User: How does this starting minibinder sit on its target, a bacterial phosphoribosyltransferase domain-containing protein?

Target: MKGKGKICRIDDWDKPEAVKCKSWSHQERLCDLKEKVSLHKKGDIYYISQFARSKTGTSFSEIKQSEELASFFAERACEFLHRFIVGGYEGWCIVNTPRRRHYEGFHFATSICAKIAGAVKIPFYENAIQCLTKDRLNPEFFLLRPIREKKIIVYDDILTTGSTLLATYELLKDSEQLLFLVGINNH

Starting design: NDNEDIDIDIDDLWNEIKKTFKEVKKTKDPEAIKLLRKLLSLFMRALGLKNTKEDQDKILKLYA

In silico complex, binder last:
């Protein structure tokens, strides 16, 4: 077994002290809040992220508890939308992705959605998308009520897997325009 | 492996579209036109649009 820090390939897997190429899954989930609006593709889904997981900065837990940061995320999202939504916001709405747990009081993602909706004057269909299944790997979503608008912003505060976006896409793909906007890309 | 997915700064993409559009207007170079359509296709997908030539032309008129 080779020691740490040596660049020697061996057959897989026998005994490190550590591996050189650790995935994000082993590091604390932080964001330095340095905005970089980026286009991503995961399989057949395109999405825009506002921020990315970083090696330093504020923990995801702290960010998700902050009303001030919800206002900041919403403000930065609106700046992006103003630049790229041509012809104004008539016919648009915003939806949040399904939450995994019940919550009471402050919820980061829906706070952001409500603030965006208020600022650009579009409807917010709060929690209108629900998950049919308990299977986190292959979720199926349904609408609690019809969405009248044909142009939809789908907002997710922290992207962890593509399954949420894929399930939302399958539900809403017949819309005229479907814009996926993500706060923090945790890919 | 998932490394085949894209990660593009949206401002860089838009700046390249604007630059390429100016070249197309000036030269009518067929290769510049081809590049412009490819960049617009990607940009339209980023915004969740159906990506028709008509929609691409609307974007260019409104932004360029």
């Amino acid at each position: 077994m080779k020691g740490k820090g040596k660049i020697c390939r061996i057959d897989d897997w026998d005994k490190p002290e550590a591996v050189k190429c650790k995935s994000w899954s082993h590091q604390e989930r932080l964001c330095d809040l340095k905005e970089k609006v980026s286009l991503h593709k995961k399989g057949d889904i395109y999405y825009i992220s506002q921020f990315a997981r970083s090696k330093t900065g504020t923990s995801f837990s702290e960010i998700k508890q902050s009303e001030e940061l919800a206002s900041f995320f919403a403000e930065r999202a609106c700046e992006f939308l103003h630049r790229f939504i041509v012809g104004g916001y008539e016919g648009w709405c915003i939806v949040n992705t399904p939450r995994r747990r019940h919550y009471e009081g402050f919820h980061f993602a829906t706070s952001i959605c409500a603030k965006i909706a208020g600022a650009v004057k579009i409807p917010f269909y709060e929690n209108a998308i629900q998950c049919l299944t308990k299977d986190r790997l292959n979720p199926e979503f349904f609408l609690l009520r019809p969405i009248r608008e044909k142009k939809i912003i789908v907002y997710d505060d922290i992207l962890t897997t593509g399954s949420t976006l894929l399930a939302t896409y399958e539900l809403l793909k017949d819309s005229e325009q479907l814009l996926f906007l993500v706060g923090i890309n945790n890919h | 492996n998932d490394n085949e997915d894209i990660d593009i700064d949206i401002d860089d993409l838009w700046n390249e579209i604007k630059k390429t559009f100016k070249e197309v207007k000036k030269t009518k170079d067929p290769e510049a036109i081809k590049l412009l359509r490819k960049l617009l296709s990607l940009f339209m997908r980023a915004l969740g649009l159906k990506n028709t030539k008509e929609d691409q032309d609307k974007i260019l008129k409104l932004y360029a």

Reply: The binder's Ile8 and Ile10 form backbone hydrogen bonds with Leu39 and Val37 in a target strand. Its second helix lies against the target's Leu39, Tyr46 and Phe84, the following loop meets Gln177 and Leu178, and its third helix reaches Phe84 and Val86. All structures and effects here are computed, not measured. Each design is made from, and compared with, the best so far: the incumbent.

User: Asp7, in the binder's opening loop, rests against the target's His40. What does aspartate 7 to phenylalanine do?

Reply: It gives a far poorer predicted binder, with no reliable placement on the target. A large aromatic ring may be a bad substitute for a small acid beside histidine.

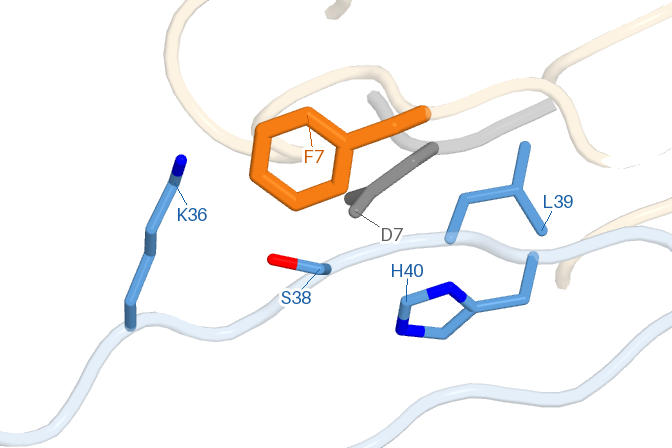
Aspartate 7 to phenylalanine is overlaid on the earlier pose, with the old side chain gray, the new one orange and target Lys36, Ser38, Leu39 and His40 blue. These views use one predicted model apiece and draw its polar contacts as dashes; the text follows the consensus of the predictions, so the two can differ.

User: And aspartate 7 to leucine, at that same His40 contact?

Reply: This design is far inferior by the score, and its pose is uncertain too. Since both hydrophobic replacements suffer, the position probably needs charge or polarity.

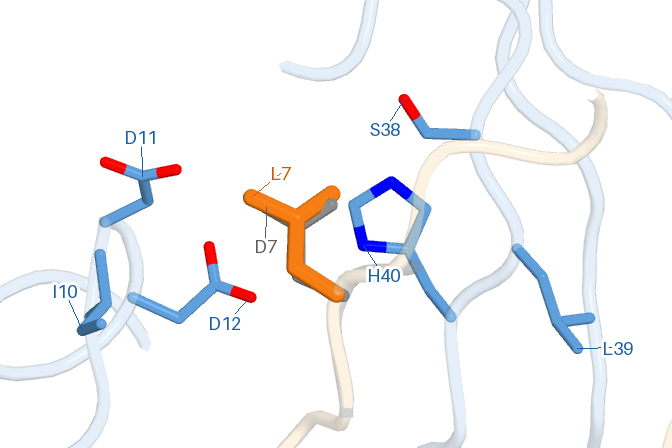
Aspartate 7 to leucine is shown with target residues including Ser38, Leu39 and His40.

User: The binder's loop residue Gly48 bonds backbone to backbone with the target's Leu178. What about glycine 48 to proline?

Reply: The result is a much poorer predicted binder that cannot be placed with confidence. Proline lacks an amide hydrogen and restricts the backbone, either of which could disrupt the pairing.

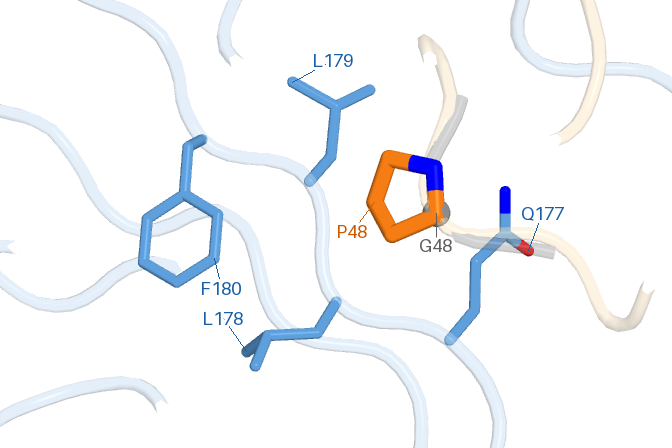
Glycine 48 to proline is overlaid on the earlier pose beside target Gln177, Leu178, Leu179 and Phe180.

User: Lys53, in the binder's third helix, has no lasting target contact. How does lysine 53 to aspartate fare?

Reply: It is about level by the score, so the incumbent stays. Aspartate makes no steady contact either, which probably explains why reversing the charge matters so little.

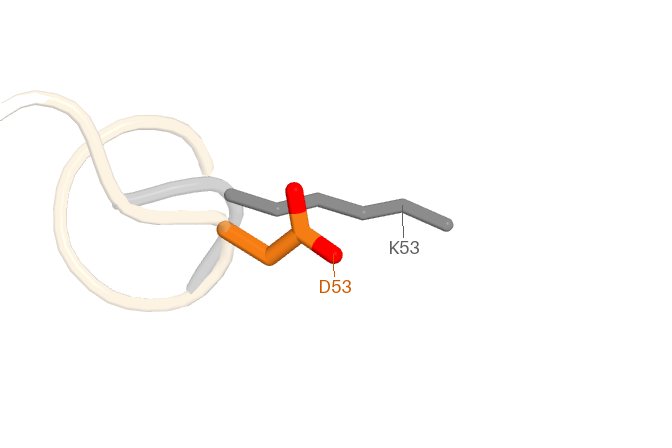
Lysine 53 to aspartate is shown with no target residue close enough to draw.

User: What about arginine 45 to valine, where the binder's second helix leans on the target's Tyr46?

Reply: That makes a poorer predicted binder, without a dependable pose. Valine may be too short to lie along the ring as arginine can, and it is less suited to helices.

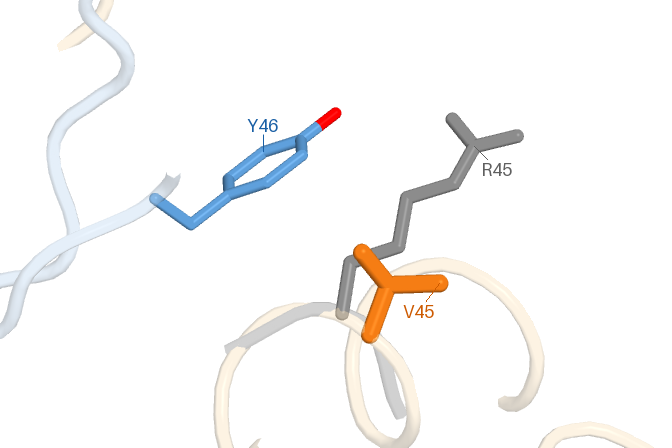
Arginine 45 to valine is shown with target Tyr46.

User: The neighboring Ala46 touches the target's Leu39. What happens with alanine 46 to valine?

Reply: By the score, it is far inferior. No convincing pose emerges, but a plausible reason is that the helix sits too close to the target strand to admit a branched side chain.

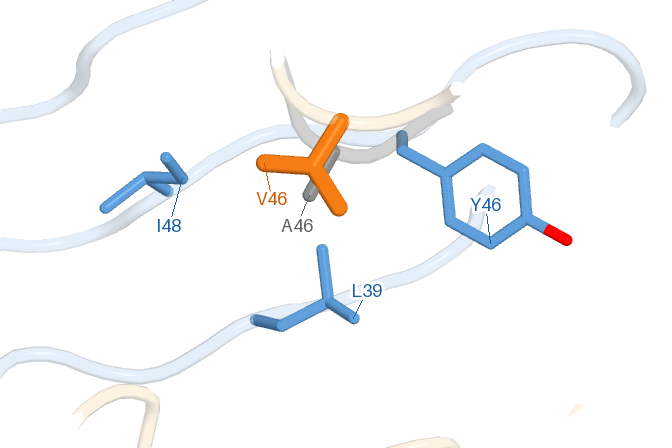
Alanine 46 to valine appears with target Leu39, Tyr46 and Ile48.

User: Leu47, in the same helix, contacts the target's Phe84 and makes a backbone hydrogen bond to Gln177. What does leucine 47 to serine do?

Reply: The design is a poorer predicted binder, and its placement is unresolved. Small, polar serine presumably cannot cover the Phe84 ring as leucine does.

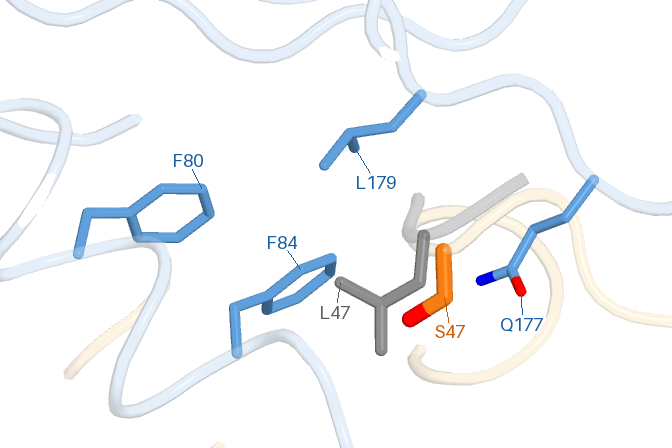
Leucine 47 to serine appears with target Phe80, Phe84, Gln177 and Leu179.

User: And leucine 47 to methionine, starting from those same contacts?

Reply: It is comparable by the score and is not carried forward. Methionine keeps both interactions and also reaches the target's Leu179. Taken with serine, this suggests that hydrophobic bulk matters more here than exact shape.

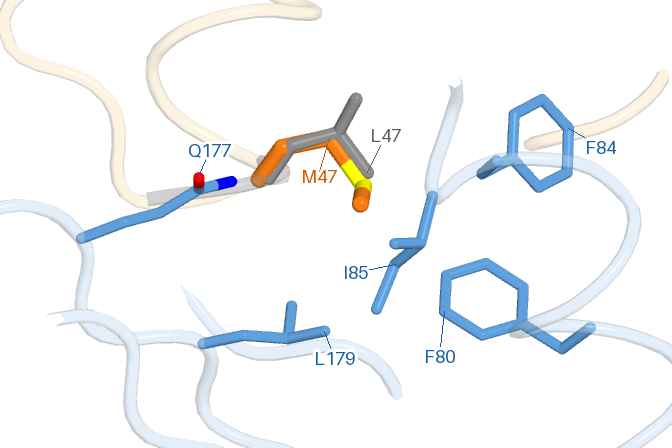
Leucine 47 to methionine appears with target Phe80, Phe84, Ile85, Gln177 and Leu179.

User: Back at the backbone bond to the target's Leu178, what about glycine 48 to serine?

Reply: It is a far poorer predicted binder, with no trustworthy pose. Serine retains the amide hydrogen that proline lacks, so the likelier shared problem is that this loop needs glycine's backbone angles or has no room for a side chain.

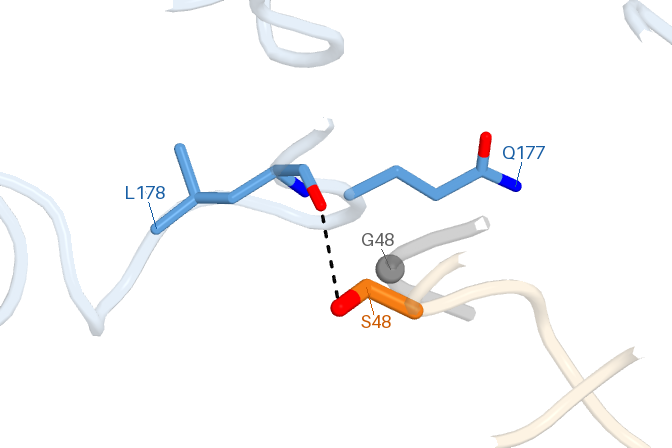
Glycine 48 to serine is shown with target Gln177 and Leu178.

User: Ile6, in the binder's opening loop, touches the target's Leu39, His40, Lys41 and Tyr46. How does isoleucine 6 to valine compare?

Reply: The score is essentially unchanged, and isoleucine stays. Valine nestles against Lys41 alone but forms a backbone hydrogen bond with it, perhaps offsetting the lost packing.

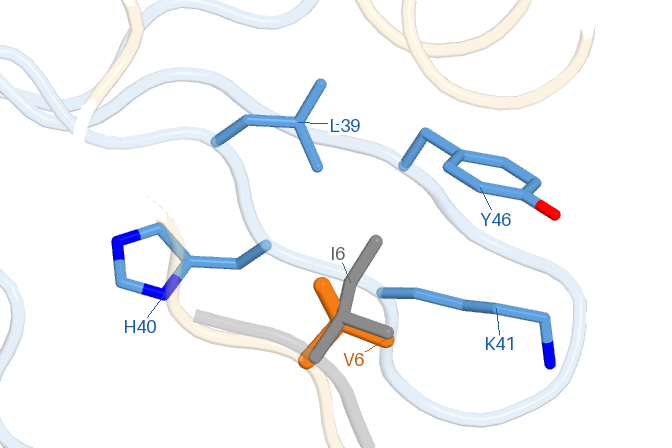
Isoleucine 6 to valine is shown with target Leu39, His40, Lys41 and Tyr46.

User: Asp11, in the binder's first helix, forms a salt bridge with the target's Arg83. What about aspartate 11 to glutamate?

Reply: The two are about equal as predicted binders, so the starting design remains the incumbent. Glutamate keeps the bridge, suggesting that flexible Arg83 accommodates either acid.

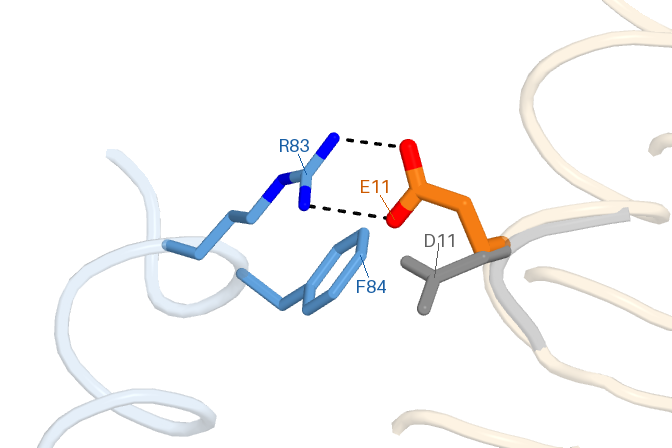
Aspartate 11 to glutamate appears with target Arg83 and Phe84.

User: The binder's loop residue Asp9 only grazes the target's Lys36, Val37 and Ser38. What does aspartate 9 to glutamate do?

Reply: This design is a better predicted binder and becomes the incumbent. Glu9 settles against Lys36, and the pose shifts. The binder's Trp14 and Phe43 now touch the target's Trp13, and binder Lys18 forms a salt bridge with target Asp14. Meanwhile, binder Ile6 loses its packing against Leu39, His40 and Tyr46. Glutamate's longer reach may help, though the gain could also come from the wider rearrangement.

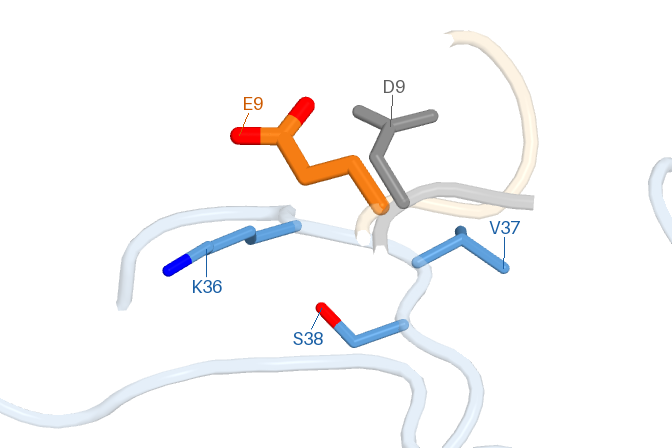
Aspartate 9 to glutamate appears with target Lys36, Val37 and Ser38, with the old binder overlaid on the new pose.

User: Trp14, in the binder's first helix, now contacts the target's Ile10 and Trp13 and hydrogen-bonds to its Asp14. What about tryptophan 14 to tyrosine?

Reply: It is superior by the score, so the incumbent now carries Glu9 and Tyr14. The tyrosine merely brushes the target's Arg83 and Phe84, and the pose moves again. Binder Ile6 regains target Leu39 and trades a backbone hydrogen bond with Lys41 for one to His40, while binder Asp7 gains a salt bridge with Lys36. The binder's Lys18 loses its bridge, and its Asp2 loses a backbone bond to Lys41. Tyrosine's own contacts do not explain the gain; the smaller ring may let the opening loop sit better along the target strand.

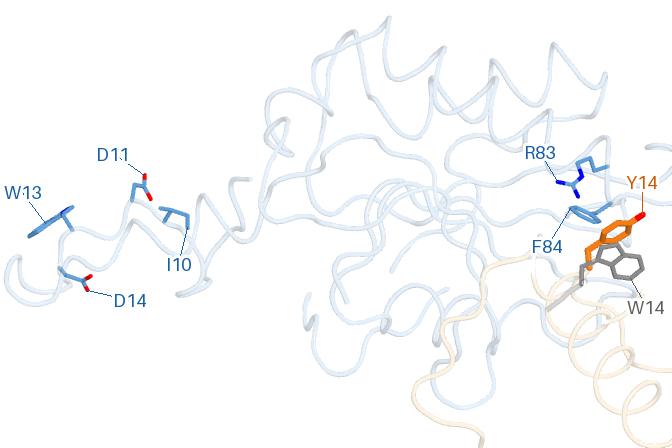
Tryptophan 14 to tyrosine appears with target residues including Ile10, Trp13, Asp14, Arg83 and Phe84.

User: The binder's loop residue Leu49 lies against the target's Gln177. How does leucine 49 to serine fare?

Reply: The mutation yields a poorer predicted binder. Serine hardly reaches Gln177. Although binder Tyr14 gains contact with Phe84, the bond from Ile6 to His40 and the bridge from Asp7 to Lys36 disappear, as does binder Ile10's contact with target Ile48. Leucine's bulk may steady the interface beyond its own loop.

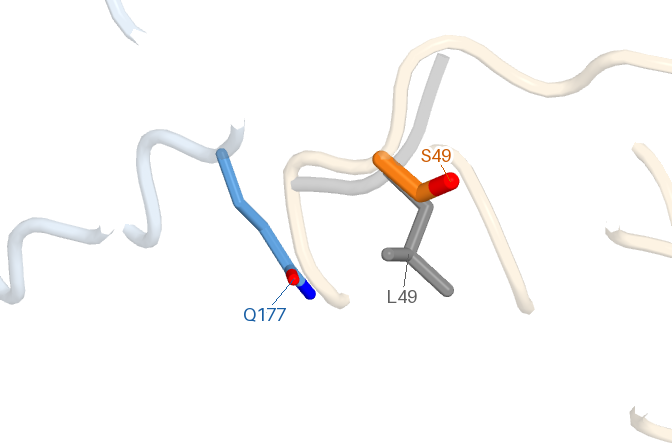
Leucine 49 to serine is shown with target Gln177.

User: Leu42, in the binder's second helix, sits on the target's Leu39 and Tyr46. What happens with leucine 42 to tyrosine?

Reply: The design is inferior by the score. Tyrosine keeps both partners, but the pose shifts. Binder Ile10 picks up target Ser38, while binder Lys58 loses a salt bridge with Glu176 and binder Lys61 leaves Val86. The larger ring may tip the third helix away from the target.

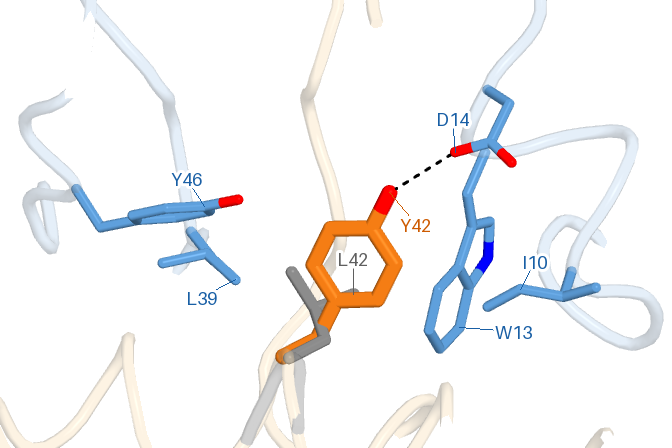
Leucine 42 to tyrosine appears with target residues including Leu39 and Tyr46, with the old binder overlaid on the new pose.

User: What about lysine 58 to methionine, at that third-helix salt bridge with the target's Glu176?

Reply: It is a poorer predicted binder than the incumbent. Methionine finds no stable partner, and binder Lys61 loses its contact with Val86. Methionine is similar in length to lysine, so the missing positive charge is the likely cause.

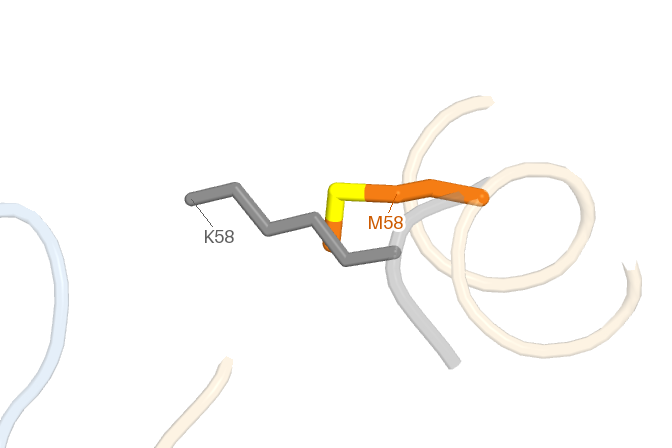
Lysine 58 to methionine is shown with the old binder overlaid on the new pose and no target residue near enough to draw.

User: The binder's Ile10, in its first helix, pairs its backbone with the target's Val37 and nestles among Val37, Ile48, Phe80 and Phe84. What does isoleucine 10 to leucine do?

Reply: By the score, this is an inferior design. Leucine keeps the backbone bond and most of the packing but misses Ile48, and binder Ile6 loses target Leu39. Isoleucine's branching seems to fit this hydrophobic patch more closely.

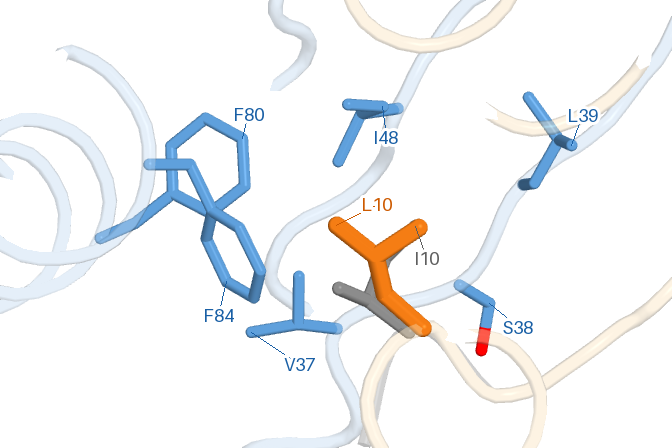
Isoleucine 10 to leucine appears with target residues including Val37, Ile48, Phe80 and Phe84.

User: Which design ranks highest overall?

Reply: The one combining aspartate 9 to glutamate with tryptophan 14 to tyrosine. It is a far better predicted binder than the start, and its interface is modelled with confidence.

Final design: NDNEDIDIEIDDLYNEIKKTFKEVKKTKDPEAIKLLRKLLSLFMRALGLKNTKEDQDKILKLYA

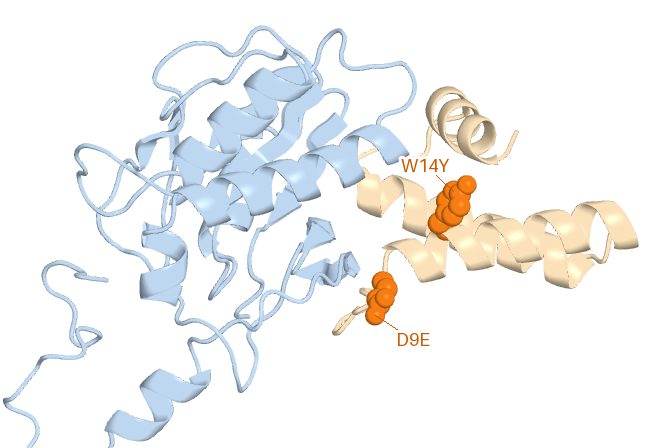
The final complex shows the target in pale blue, the binder in pale orange and the side chains that differ from the start as orange spheres.

User: So what does this target want from a binder?

Reply: The predictions favor backbone pairing at two sites: binder Ile8 and Ile10 with target Leu39 and Val37, and binder Gly48 with target Leu178.

Over the target's hydrophobic surface around Leu39, Tyr46 and Phe84, they favor closely fitted binder side chains: isoleucine at 10, leucine at 42, small alanine at 46, and leucine or methionine at 47. Long Arg45 suits target Tyr46, and Leu49 suits target Gln177. Position 6 accepts isoleucine or valine, at least in the starting design.

Around that core, they favor complementary charges: binder Asp7 and Glu9 near target Lys36, either acid at 11 for Arg83, and binder Lys58 for Glu176. Tyrosine is preferred to tryptophan at 14, perhaps through its effect on the pose.

They argue against hydrophobic replacements at binder positions 7 and 58, extra bulk at 42 and 46, short side chains at 45, 47 and 49, leucine at 10, and giving up glycine at 48.